The target is cellular retinoic acid-binding protein 1, a small cytoplasmic carrier of retinoic acid. Its binding site for this design is a largely nonpolar helical surface bordered by loops and strands that carry several charges.

Target sequence: MPNFAGTWKMRSSENFDELLKALGVNAMLRKVAVAAASKPHVEIRQDGDQFYIKTSTTVRTTEINFKVGEGFEEETVDGRKCRSLPTWENENKIHCTQTLLEGDGPKTYWTRELANDELILTFGADDVVCTRIYVRE

Starting design, a 63-residue minibinder: MSDLSDEEAEEIASFLKEVVEQLEPRFSEGDYRELLKKLDGAKDPFDKFRIINRFIKEHLGDD

A model of the two together, with the target as the first chain:
Amino acid sequence: MPNFAGTWKMRSSENFDELLKALGVNAMLRKVAVAAASKPHVEIRQDGDQFYIKTSTTVRTTEINFKVGEGFEEETVDGRKCRSLPTWENENKIHCTQTLLEGDGPKTYWTRELANDELILTFGADDVVCTRIYVRE
Amino acid sequence: MSDLSDEEAEEIASFLKEVVEQLEPRFSEGDYRELLKKLDGAKDPFDKFRIINRFIKEHLGDD
């Protein structure tokens, strides 16, 4: 049984700039966004398929509540409103597809996976993947 | 005593202000005034980021 619950700090991030570029974010804004998202703190509570995830950065705090298998509303990485549908890809990995509520843009998704006592978060935009690895506090 | 997140948020806001100032020559005078007006209504630094990002896409045509 996966245990995502706990508090997590980011240890590494790869391709965040490239992800923002795929989302159409201007180069000067990407530099600011990379700096602003460099120290996220994550709190996860889990009860079976029910999740609460609080993410805190310098520029905002977000909270999402979802049950795996049921859609919910959130924002893409670049702040556009979407409907997200999380599903279990395997026993340790949630895959979440996202559909923009308004407008057009790249296809986006995220995954959250437990592996080797690490939380591995990926963000996808079309064929670009950003990987962020978190460790328990 | 000051909150460390408040200090970091001020630094990000300053960087965003620099982005807006460096982009000023890329906008018409009317568009730039509109951008500044929308930024006055922003709730937090991420809201400013969102406003600037959308404005660039709509007015500068990055293709």

All structures and effects on binding are computed, not measured, and may be mistaken. Each round mutates the reference, the best design so far, and is compared with it.

Round 1 tests F15I/V19K/K57R. Binder Phe15 touches target Val32, Val19 meets target Met28 and Leu29, and Lys57 bonds to target Asp78 and the Leu23 backbone. The modelled interaction gets much weaker, and no reliable complex emerges. A lysine facing nonpolar side chains is a plausible cause, but the three effects cannot be separated.

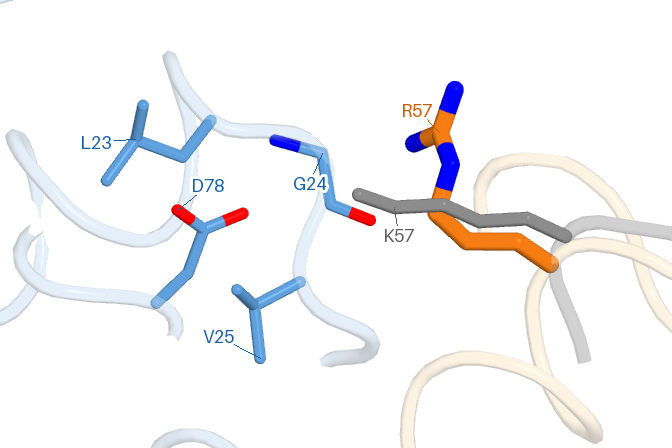
K57R, overlaid on the earlier pose, near target Leu23, Gly24 and Asp78, with the old side chain gray, the new one orange and target residues blue. The close-ups each come from a single predicted structure, whose polar contacts are dashed; the text goes by what most predictions agree on, which may be fewer bonds.

Round 2 makes A9Q, at an alanine that only grazes target Thr58. Predicted affinity is essentially unchanged. Glutamine rests more fully against Thr58, apparently to little benefit.

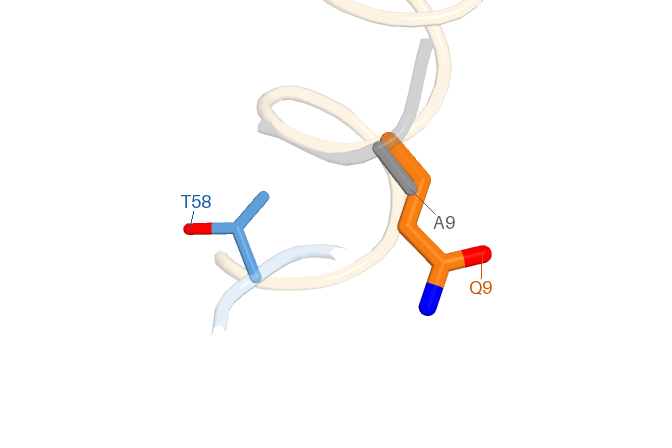
A9Q beside target Thr58.

In round 3, D44Y replaces a loop aspartate in marginal contact with target Val59. The variant is predicted to bind far more weakly and cannot be placed with confidence. So slight a contact does not explain the loss.

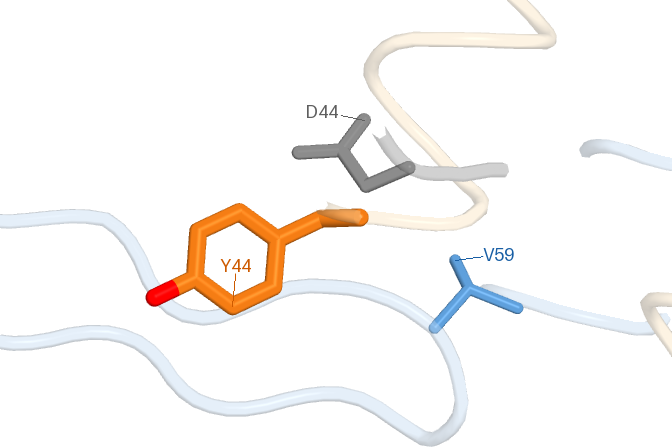
D44Y beside target Val59.

Round 4 returns to the alanine near target Thr58 with A9T. The mutation is predicted to be harmless but no improvement. Threonine hydrogen-bonds to the Thr58 backbone, perhaps merely replacing a bond to water.

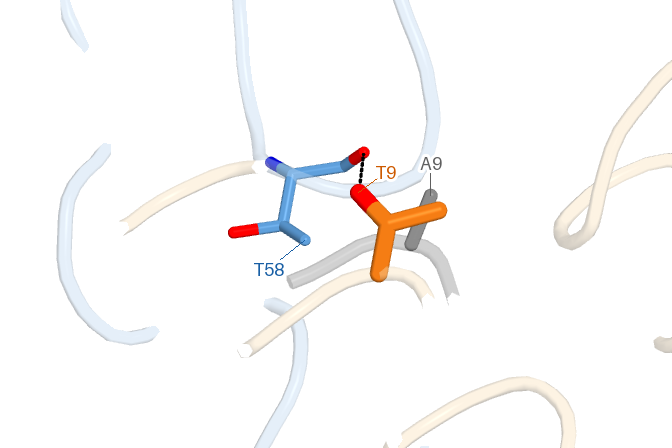
A9T beside target Thr58.

Round 5 introduces F46W in binder helix 3, where phenylalanine lies against target Val59, Arg60 and Gly79. The modelled interaction gets stronger, and this variant becomes the reference. Tryptophan contacts target Arg60, Asp78 and Gly79, while binder Phe49 loses target Val25. The larger ring probably fills this part of the site better.

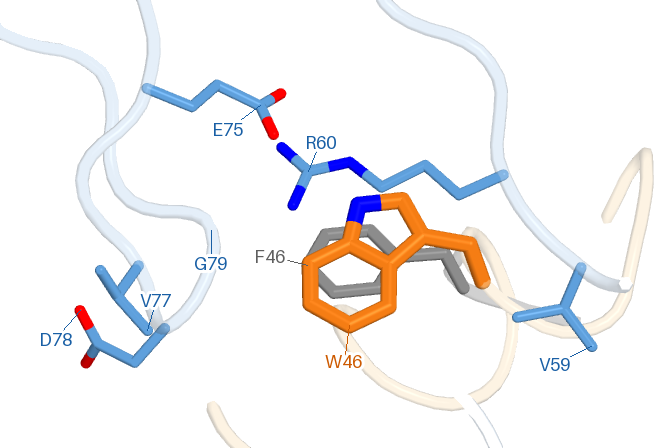
F46W among target Val59, Arg60, Asp78 and Gly79.

Round 6 applies D63N to the binder's C-terminal residue, which brushes target Asn26. Expected affinity stays about level. The asparagine only skims target Gly24, suggesting a peripheral position.

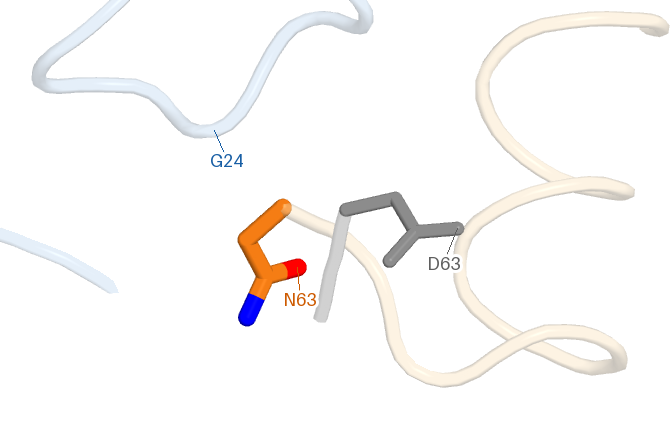
D63N near target Gly24, with the old binder overlaid on the new pose.

Round 7 combines P45M/F49V/N53Q. Binder Pro45 touches target Val59, Phe49 covers target Leu29 and Ala33, and Asn53 meets target Leu29 and hydrogen-bonds to the Asp78 backbone. The set is expected to reduce affinity sharply. With no dependable model of the complex, the loss cannot be traced to one mutation.

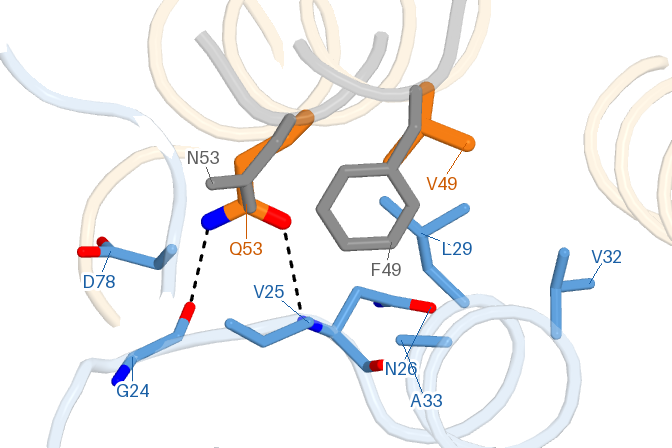
N53Q and F49V near target Leu29, Ala33 and Asp78.

Round 8, L23I/F49Y/N53D, alters two of the same residues along with binder Leu23, which contacts target Met28. Predicted binding is much weaker, and the bound arrangement is uncertain. A tyrosine hydroxyl may be poorly suited to this nonpolar patch, although the round does not isolate it.

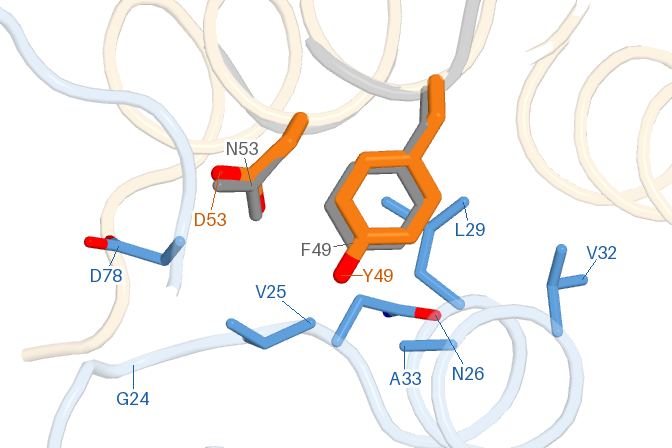
F49Y and N53D near target Leu29, Ala33 and Asp78.

In round 9, E8L removes a glutamate that forms a salt bridge with target Lys39 and a hydrogen bond to target Thr58. The mutation is predicted to be harmful. Leucine still touches Thr58 but can make neither polar bond, the likely cost. Elsewhere, binder Arg54 pairs with target Glu102, and binder Leu23 leaves target Met28.

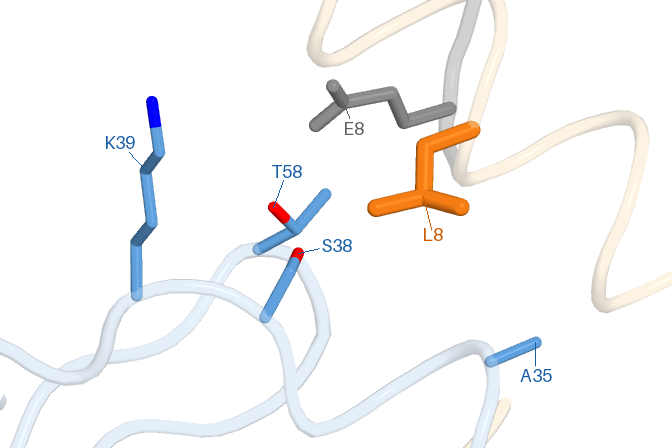
E8L near target Lys39 and Thr58.

Round 10 tries D44M at the aspartate bordering target Val59. The modelled interaction weakens, and methionine finds no consistent partner. Since tyrosine also fares badly here, aspartate may serve the binder's own fold, perhaps by capping helix 3.

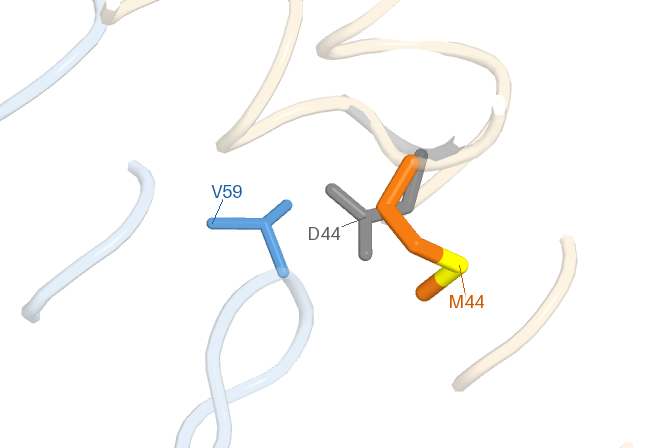
D44M beside target Val59.

Round 11 tests N53D alone, at the asparagine contacting target Leu29 and the Asp78 backbone. Predicted affinity hardly moves. Aspartate keeps the Leu29 contact but loses the hydrogen bond and sits near the negative charge of Asp78. This tolerance suggests that the loss in round 8 involves L23I, F49Y or the combination.

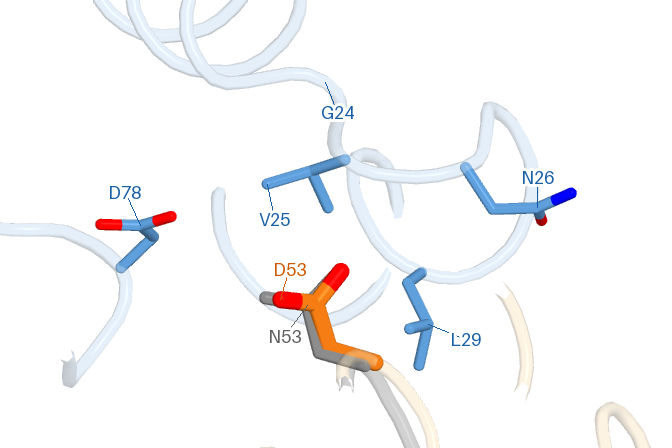
N53D near target Leu29 and Asp78.

Round 12 makes F15M in binder helix 1, where the ring rests on target Val32. The variant is predicted to bind more tightly, so F15M joins F46W in the reference. Methionine reaches both target Val32 and Ala35, while binder Ile12 gives up Val32. A flexible side chain may follow the helical surface better than a rigid ring.

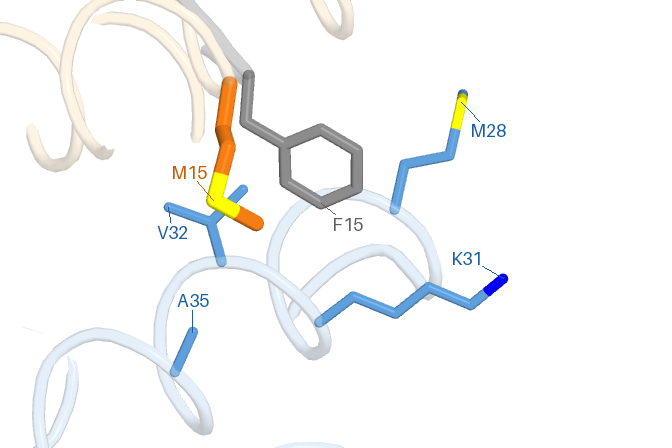
F15M near target Lys31, Val32 and Ala35.

In round 13, F49I replaces the ring over target Leu29 and Ala33. A large drop in affinity is predicted. Isoleucine touches target Leu29 and Val32, and binder Val19 loses Leu29. In this background, the smaller, branched side chain may leave the interface underfilled.

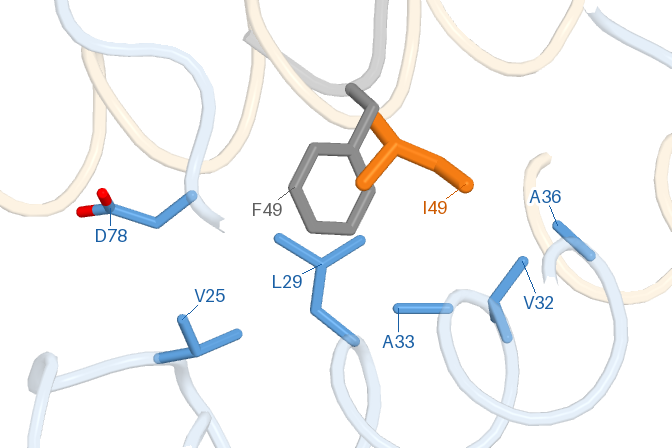
F49I near target Leu29, Val32 and Ala33.

Round 14 tests A9Y/F49I/R50I. Binder Ala9 grazes target Thr58, Phe49 covers target Leu29 and Ala33, and Arg50 touches target Gly79 and forms a salt bridge with target Glu75. Together the mutations are expected to enhance affinity, and all three enter the reference. Tyr9 meets target Val59, Ile49 spans target Leu29, Val32 and Ala33, and Ile50 lies against target Asp78 and Gly79. Binder Glu8, Asp44 and Trp46 gain contacts with target Lys39, Arg60 and Phe16, respectively, while binder Lys57 loses its hydrogen bond and salt bridge. Given round 13, one or both partner mutations probably let the interface settle differently around Ile49.

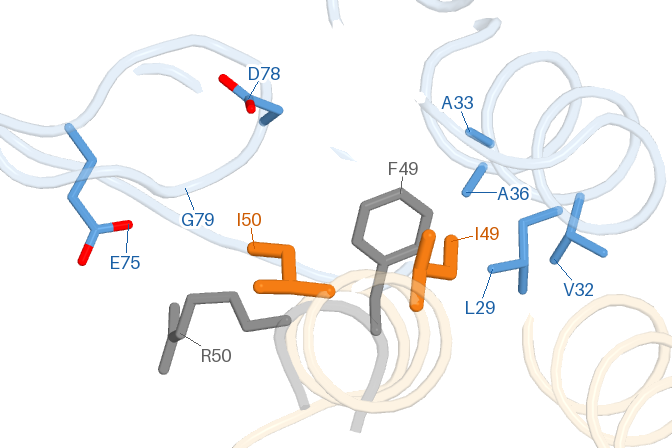
F49I and R50I near target Leu29, Ala33, Glu75 and Gly79.

Round 15 repeats D63N, with the aspartate now at the fringe of target Asn26 and Ala27. The change is predicted to be neutral. Asparagine makes no lasting contact, consistent with a minor role, although binder Lys57 regains its bond to the target Leu23 backbone.

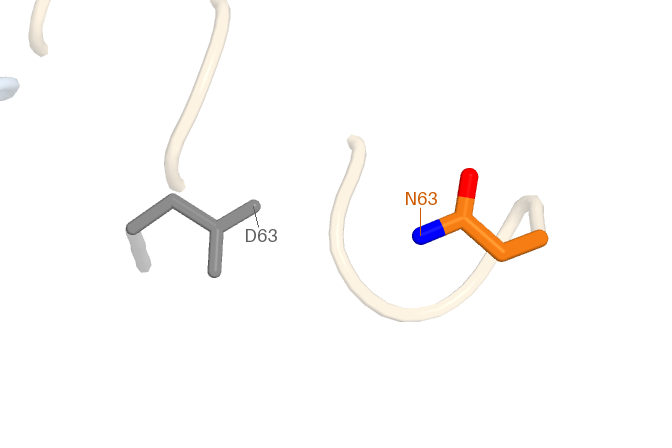
D63N, with the old binder overlaid on the new pose.

Round 16 introduces I12Y, where isoleucine contacts target Ala35, Ala36 and Val59. The modelled interaction is about as strong as before, and the reference stands. Tyrosine touches target Val32, Ala36 and Val59. Binder Val19 and Lys43 gain contacts while Tyr9, Leu16 and Asp44 lose them, so the changes may cancel.

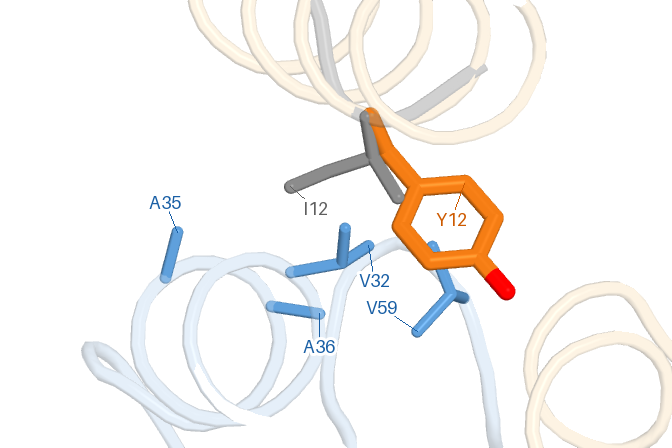
I12Y among target Val32, Ala35, Ala36 and Val59.

Round 17 combines M1S/Q22I/W46M. Binder Met1 has no stable partner, Gln22 grazes target Met28, and Trp46 now sits among target Phe16, Ala33, Ala36, Ala37 and Arg60. The variant is predicted to bind more weakly. Ser1 stays free, Ile22 meets target Met28, and Met46 reaches only target Val59 and Arg60. Losing the broad indole ring is the likeliest cause, though it is not tested separately.

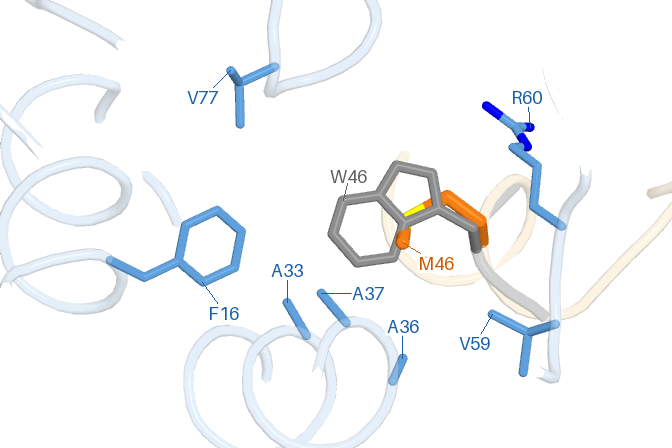
W46M among target Phe16, Ala36, Val59 and Arg60.

Round 18 makes E8L/P45L/D62E. Binder Glu8 bonds to target Lys39 and Thr58, Pro45 touches target Val59, and Asp62 has no regular contact. Expected affinity is little changed, and the set is not kept. Leu8 and Tyr9 contact target Thr58, Leu45 meets target Val59, and Glu62 brushes target Asn26. The other mutations or the newer background may offset the cost of E8L seen in round 9.

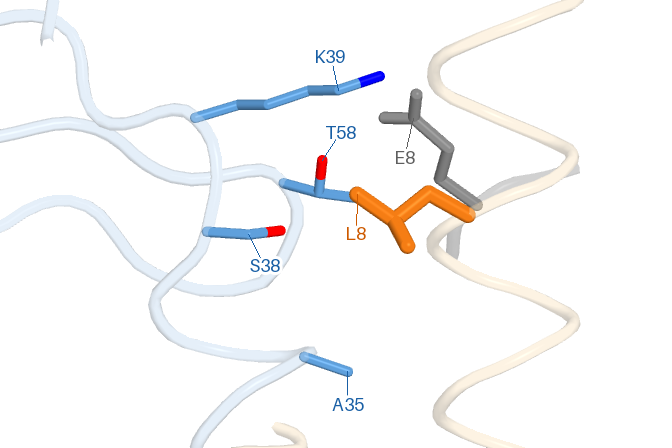
E8L near target Ala35, Lys39 and Thr58.

Round 19 tests W46T, at the tryptophan lying between target Phe16, Arg60 and the helical alanines. The mutation is predicted to be very harmful, leaving no credible binding geometry. Threonine is probably too small and polar to fill the space.

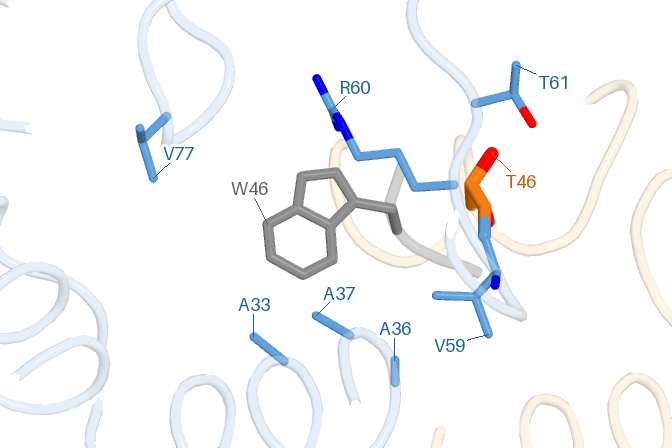
W46T among target Ala33, Ala36, Ala37 and Arg60.

The best design is that of round 14, carrying A9Y/F15M/F46W/F49I/R50I. It is predicted to bind far more tightly than the start, with a confidently modelled interface.

Final sequence: MSDLSDEEYEEIASMLKEVVEQLEPRFSEGDYRELLKKLDGAKDPWDKIIIINRFIKEHLGDD

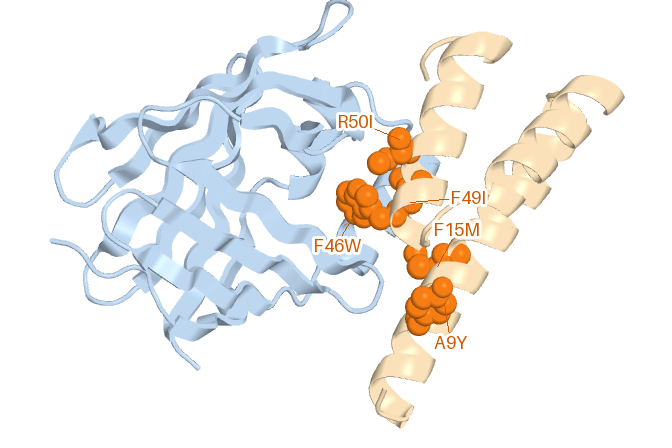
The final complex, with the target pale blue, the binder pale orange and side chains that differ from the start as orange spheres.

The predictions favor a nonpolar face on binder helices 1 and 3 that covers the target helix from Met28 to Ala37 and the nearby Val59. Binder position 46 does best with a large aromatic, tryptophan, and position 15 with a flexible methionine against target Lys31, Val32 and Ala35. Binder Ile12, Leu16, Val19, Leu23, Pro45 and Ile52 extend this face. Position 49 suits a hydrophobic residue matched to its neighbors: phenylalanine, or isoleucine when accompanied by Tyr9 and Ile50.

At the edges, the predictions favor keeping binder Asp44 and, less strictly, Glu8 opposite target Lys39 and Thr58, while positions 53 and 63 accept either asparagine or aspartate. They argue against shrinking position 46, introducing Ile49 alone, placing bulky hydrophobic residues at 44 and, more tentatively, adding charge opposite target Met28 and Leu29.